# Side-chain replacements in a minibinder against a cadherin-like beta sandwich

The target is a cadherin-like beta sandwich domain-containing protein from Eubacteriales.

Target sequence: MCWYGGKLISGSQLTGLAIGALALNPSFNPDVLSYTAETSNKSNVIKATTDDDVSVDVTLTNANHSNTPVTNGAAVTWSAGENVLTFTVKAENAAVTTYTVTVNKS

Starting minibinder sequence: MSPTERAEFEENLEQYLFGLQVTKEAALGGSDAALEALEDSLRQTEEEAAKEGDPNSVDARLVREMRRVLRIIRRRRAAA

Backbone model:
């Protein structure tokens, strides 16, 4: 039995993902890396959750922004049309997984 | 409703409720944008629930949950 001070090493996956109360297509699954959502809201609160010792950085790209940092847990204001959120998830072992949500604002 | 349709309904409801909880926390933390987003989402969901007329639909359940959350946020802000 191998043991590291009582903690298991986390992978580079999200444990949760929400764009406000919007439906994700497909529904969130840690193994699925690409999603779409539809909204007519001005903004929605975005949130990605991970295990301890896993980090996530979020950027927004749309007609008005390019790879612009956004705060995980904050409201994001949408531009009309396509808004691409990129969640870069980094584990302690430097493994990186990238999740993408495309929010189409009508 | 088939068993497959029921499973998708329940999974979607859990997704919606998680997003609602996240929005509640942001609004209680002082985010005016989060509060506005909740109010917009409630208005839209009320319209959809009214078209359906089914008190057990996902939309009707969400309306009730969003109203409860909004009351909590408004009480907190009124007490501040």
């Amino acid at each position: 039995m191998c043991w590291y001070g009582g903690k298991l090493i986390s992978g580079s996956q999200l444990t949760g993902l929400a764009i406000g109360a919007l439906a994700l297509n497909p529904s969130f699954n840690p193994d699925v890396l690409s999603y779409t959502a539809e909204t007519s809201n001005k903004s929605n609160v975005i949130k990605a959750t991970t295990d301890d010792d896993v980090s996530v950085d979020v950027t927004l790209t749309n007609a008005n922004h390019s790879n612009t940092p956004v705060t995980n847990g904050a409201a994001v204001t949408w531009s009309a049309g396509e808004n691409v959120l990129t969640f870069t998830v980094k584990a302690e072992n430097a493994a990186v997984t990238t999740y993408t949500v495309t929010v189409n604002k009508s | 409703m088939s068993p497959t349709e029921r499973a998708e309904f329940e999974e979607n409801l859990e997704q919606y409720l998680f997003g609602l909880q996240v929005t509640k926390e942001a609004a209680l933390g002082g985010s005016d944008a989060a509060l506005e987003a909740l109010e917009d989402s409630l208005r839209q969901t009320e319209e959809e629930a009214a078209k359906e007329g089914d008190p057990n639909s996902v939309d009707a359940r969400l309306v009730r949950e969003m109203r409860r959350v909004l009351r909590i946020i408004r009480r907190r802000r009124a007490a501040a």

All structures and binding outcomes here are predicted by computation, and none is measured.

## 1. F18Y

How does F18Y, in binder helix 1, compare with the starting parent sequence?

Prediction: It scores below the parent sequence and is dropped. F18 rests against target L17 and A18, whereas the tyrosine design cannot be placed reliably. The site may have little room for an added hydroxyl.

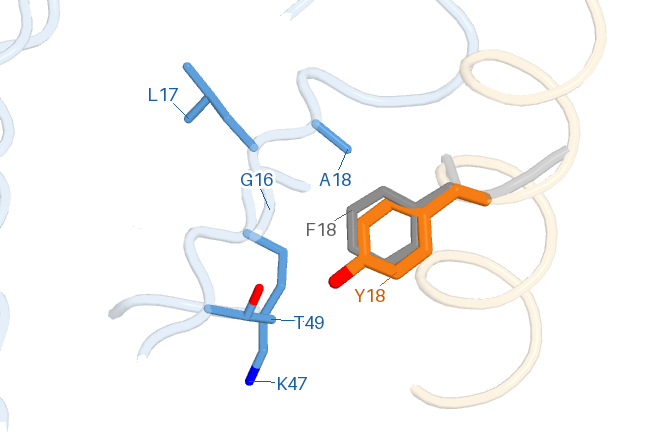
F18Y overlaid on the parent pose, with the old side chain gray, the new one orange, and target G16, L17, A18, K47 and T49 blue. The close-ups each come from a single predicted structure, whose polar contacts are dashed; the discussion ignores those that don't recur across predictions.

## 2. T23M

What does T23M do in helix 1?

Prediction: It is predicted to destabilize the complex, so T23 stays. Threonine grazes target G20 and V45, and methionine leaves the binding mode uncertain, perhaps because it is too long.

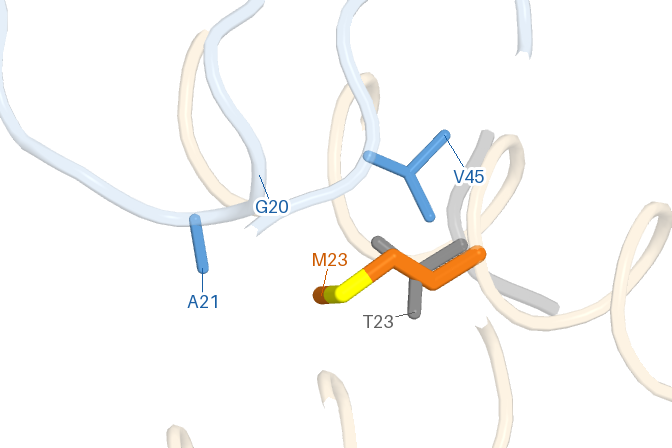
T23M with target G20, A21 and V45.

## 3. A37L

How does helix 2 respond to A37L?

Prediction: Predicted affinity decreases, and alanine is retained. A37 lightly contacts target N41, S43 and N44. The leucine design finds no dependable position, suggesting that a branched hydrophobic group suits this polar patch poorly.

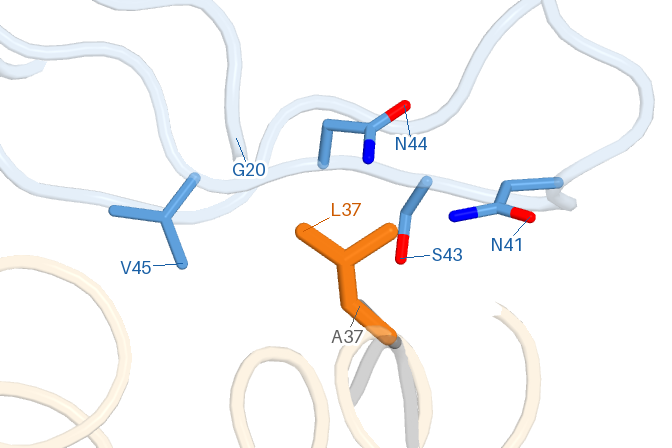
A37L overlaid on the parent pose, with target N41, S43 and N44.

## 4. A33Y

What follows from A33Y, early in helix 2?

Prediction: The replacement is predicted to be harmful and is discarded. A33 just reaches target S43 and A75. With tyrosine the docking is unresolved, possibly because the ring crowds those strand residues.

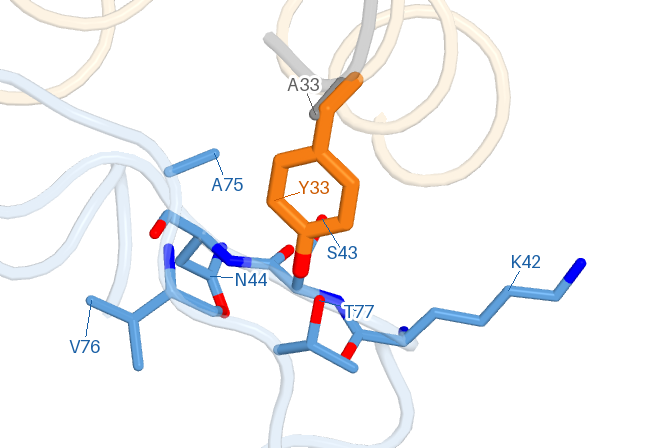
A33Y overlaid on the parent pose, with target S43, A75 and their neighbours.

## 5. D40N

Does removing a helix 2 charge through D40N matter?

Prediction: It is predicted to diminish binding, so D40 remains. Aspartate brushes target N41 and K42, while asparagine yields no trustworthy complex. An attraction to the positive lysine may be lost.

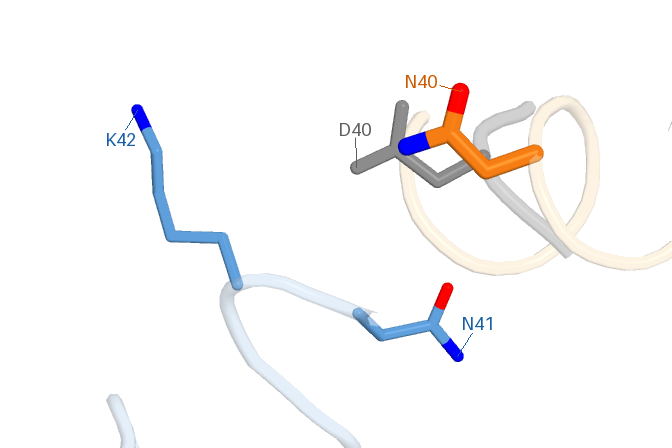
D40N with target N41 and K42.

## 6. A26T

Where does A26T, in helix 1, rank?

Prediction: It scores about level with the parent sequence and is not adopted. Threonine preserves alanine's contact with target V45 and adds a hydrogen bond to the target G73 backbone. That bond may only repay the cost of taking the hydroxyl out of water.

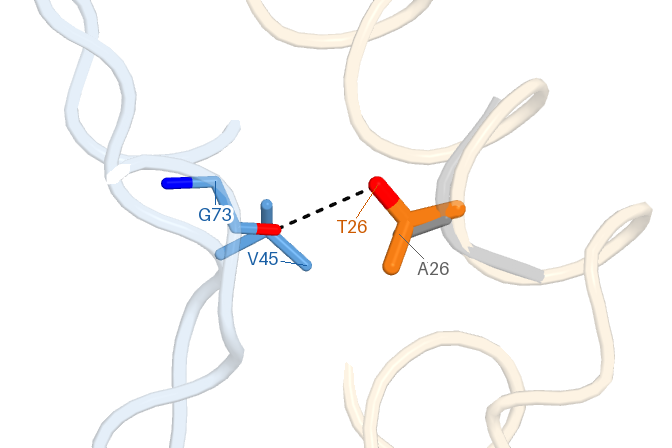
A26T with target V45 and G73.

## 7. F18M

What happens when F18M exchanges a helix 1 ring for a flexible chain?

Prediction: Predicted affinity decreases, and F18 is kept. Its packing against target L17 and A18 gives way to an uncertain arrangement, so hydrophobic character alone seems insufficient.

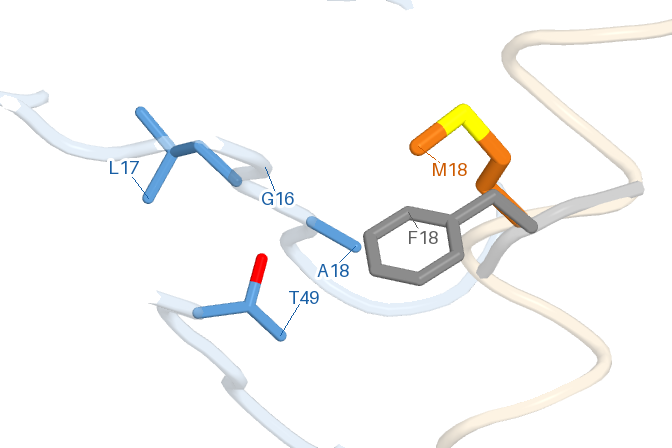
F18M overlaid on the parent pose, with target G16, L17, A18 and T49.

## 8. D40P

How does D40P fare in helix 2?

Prediction: This design scores below the parent sequence and is set aside. Aspartate's light contact with target N41 and K42 has no reliably modelled successor. Like asparagine, proline removes the charge, and it may also distort the helix.

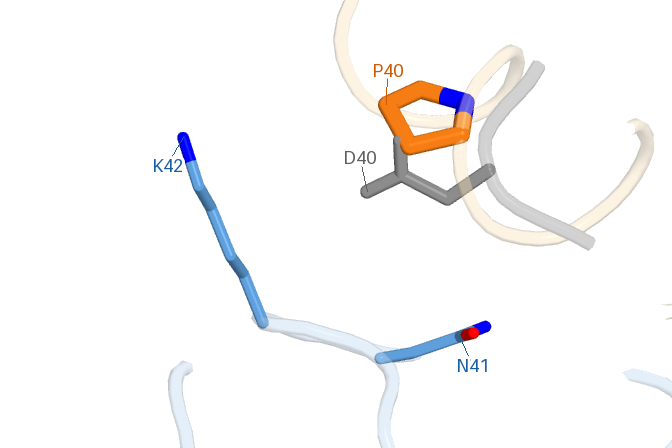
D40P overlaid on the parent pose, with target N41 and K42.

## 9. G19S

What is the effect of G19S in helix 1?

Prediction: Serine is predicted to destabilize the complex, so glycine stays. G19 skims target A18, G20 and A21, but the serine design has no settled placement. Even a small side chain may obstruct the helix's close approach.

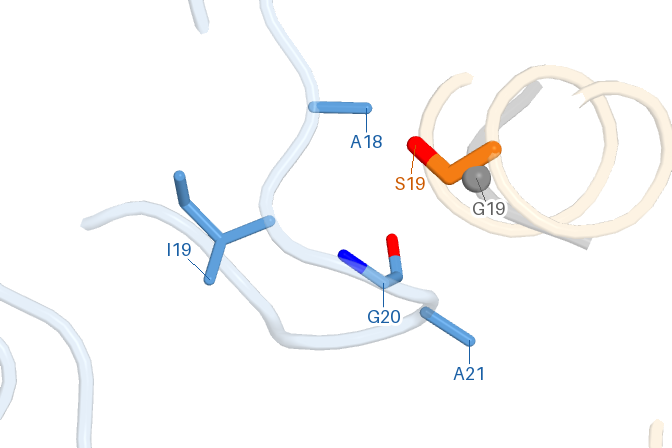
G19S overlaid on the parent pose, with target A18, I19, G20 and A21.

## 10. V22L

What comes of lengthening a helix 1 side chain with V22L?

Prediction: It is predicted to diminish binding and is not kept. V22 nestles against target V45 and K47. Leucine leaves the docking in doubt, perhaps by overfilling that space.

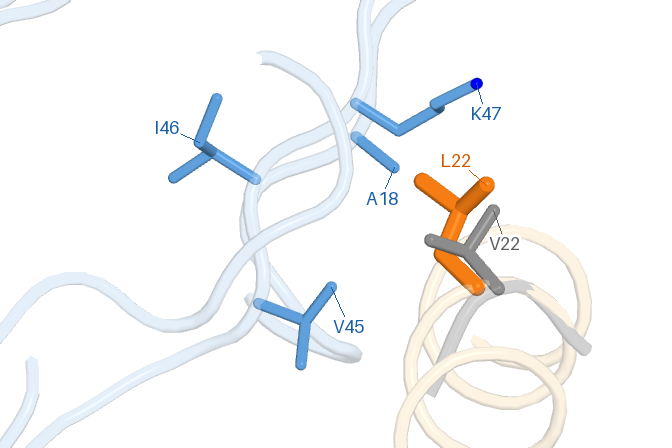
V22L overlaid on the parent pose, with target A18, V45, I46 and K47.

## 11. S31P

Does S31P, in a binder loop, make a difference?

Prediction: Proline is predicted to be harmful, and serine remains. S31 has no consistent target contact, and the proline design cannot be positioned with confidence. The contacts do not explain this result.

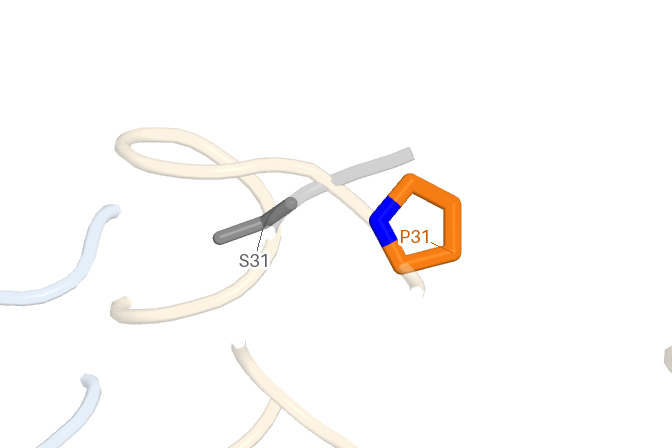
S31P overlaid on the parent pose, with no target residue near enough to draw.

## 12. Y16R

How does Y16R fare in helix 1?

Prediction: Predicted affinity increases greatly, and this design becomes the parent sequence. Y16 lies against target A21, L22 and A23. Arginine keeps contact with A21 and A23 and adds a hydrogen bond to the A21 backbone. Elsewhere, binder Q44 gains a bond to the target S40 backbone, while binder N12 loses its bond to target S27. Arginine plausibly suits this target loop because its long stem packs while its tip donates to a backbone carbonyl.

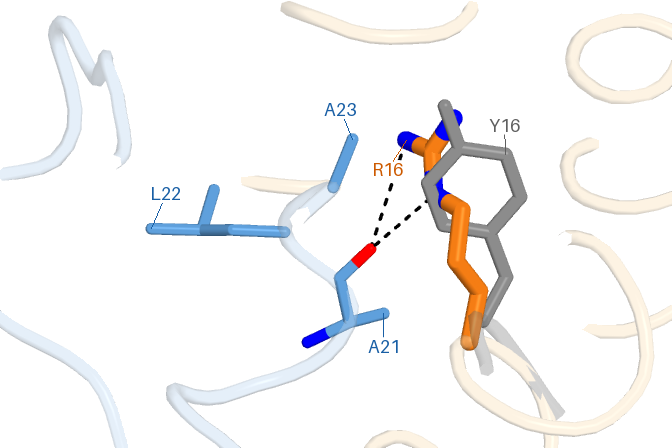
Y16R with target A21, L22 and A23.

## 13. A37E

With R16 in place, what does A37E do in helix 2?

Prediction: It is predicted to be harmless but brings no clear gain, so A37 stays. Alanine only grazes target N41, S43 and N44, whereas glutamate leans on target N44 and hydrogen-bonds to it and to the target V45 backbone. Two losses may offset this: binder T23's contact with target V45, and binder Q44's bond to the target S40 backbone.

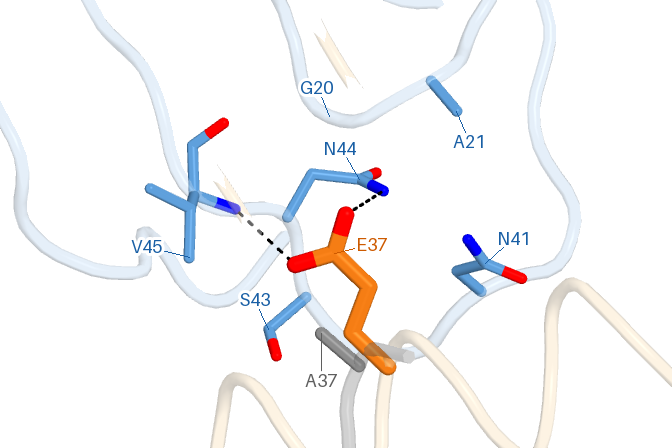
A37E with target N41, S43, N44 and V45.

## 14. Q15E

What happens when Q15E adds a charge to helix 1?

Prediction: The design scores far below the parent sequence and is dropped. Like glutamine, glutamate contacts target L24 and bonds to the target F28 backbone, and it also reaches target S27. Binder F18, S41 and Q44 gain contacts with target T49, N44 and T39, respectively, while binder A26 loses target V45. These shifts do not readily explain so large a fall, though partly burying a charge may be costly.

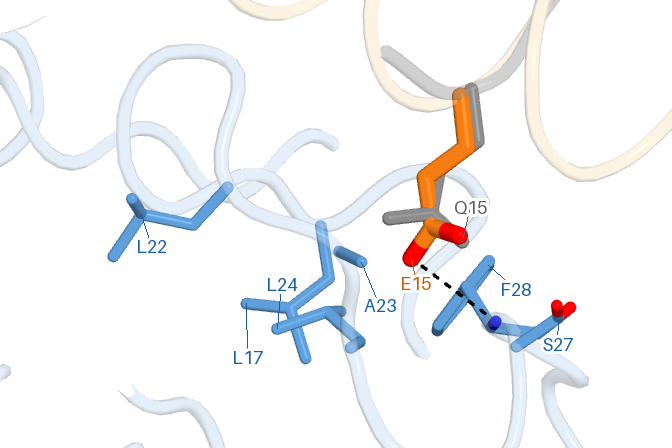
Q15E with target L17, L24, S27 and F28.

## 15. F18I

How does helix 1 respond to F18I?

Prediction: It is predicted to diminish binding sharply, so F18 remains. The ring covers target G16, L17 and A18, while isoleucine makes no lasting contact. Binder Q15 also loses its bond to the target F28 backbone. Together with tyrosine and methionine, this suggests a preference for a flat, unsubstituted ring.

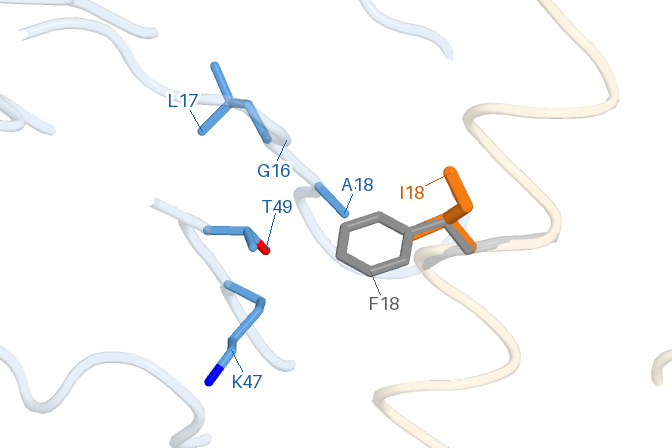
F18I with target G16, L17, A18, K47 and T49.

## 16. Q44N

What comes of shortening a helix 2 side chain with Q44N?

Prediction: It is predicted to boost binding and is carried forward. Binder Q44 hydrogen-bonds to the side chain and backbone of target S40. Asparagine bonds to target N41 instead, and binder D40 settles against target K42. The shorter amide may let the helix sit closer to this loop.

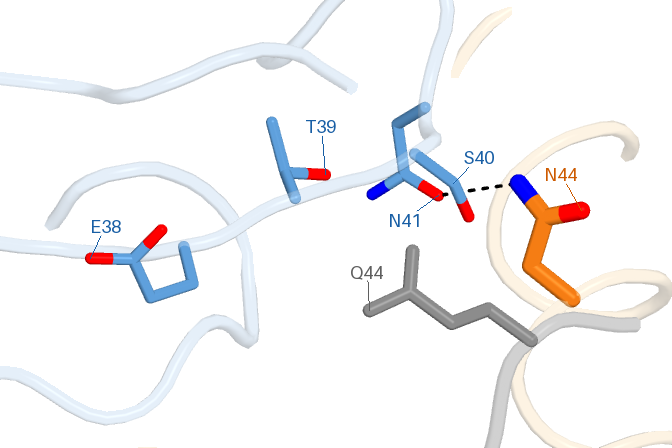
Q44N with target E38, T39, S40 and N41.

## What this target wants from a binder

The best design overall is Y16R+Q44N, which scores far above the start and has a confidently predicted interface.

Final sequence: MSPTERAEFEENLEQRLFGLQVTKEAALGGSDAALEALEDSLRNTEEEAAKEGDPNSVDARLVREMRRVLRIIRRRRAAA

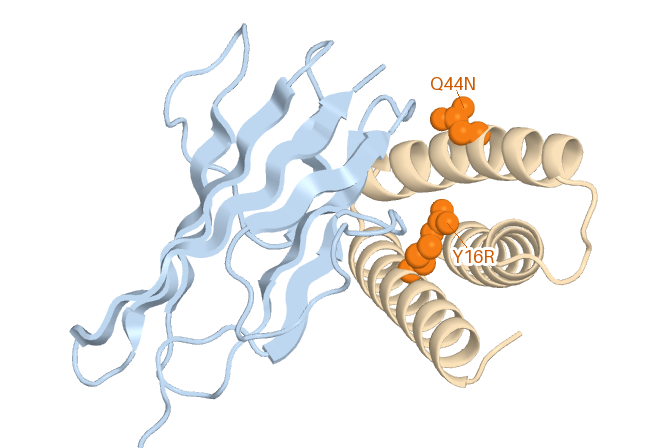
The whole final complex, with the target pale blue, the binder pale orange and the Y16R+Q44N side chains as orange spheres.

On binder helix 1, the predictions favor a neutral amide at 15 for the target L17 and F28 backbones, arginine at 16 for the target A21–A23 loop, and phenylalanine at 18 over target G16–A18. They also favor glycine at 19 and compact side chains at 22, 23 and 26, facing target V45 and K47.

On helix 2, they favor aspartate at 40 beside target K42 and asparagine at 44 for target N41. Alanine suffices at 33 and 37, with glutamate tolerated at 37. From helix 3, binder L62 adds hydrophobic contact with target A21, although no design tests it.

The predictions argue against a negative charge at binder position 15, tyrosine, methionine or isoleucine at 18, and extra bulk at 19, 22, 23 or 33. They also disfavor leucine at 37, asparagine at 40 and proline at 31 or 40. As A26T and A37E show, an added hydrogen bond does not by itself raise predicted affinity.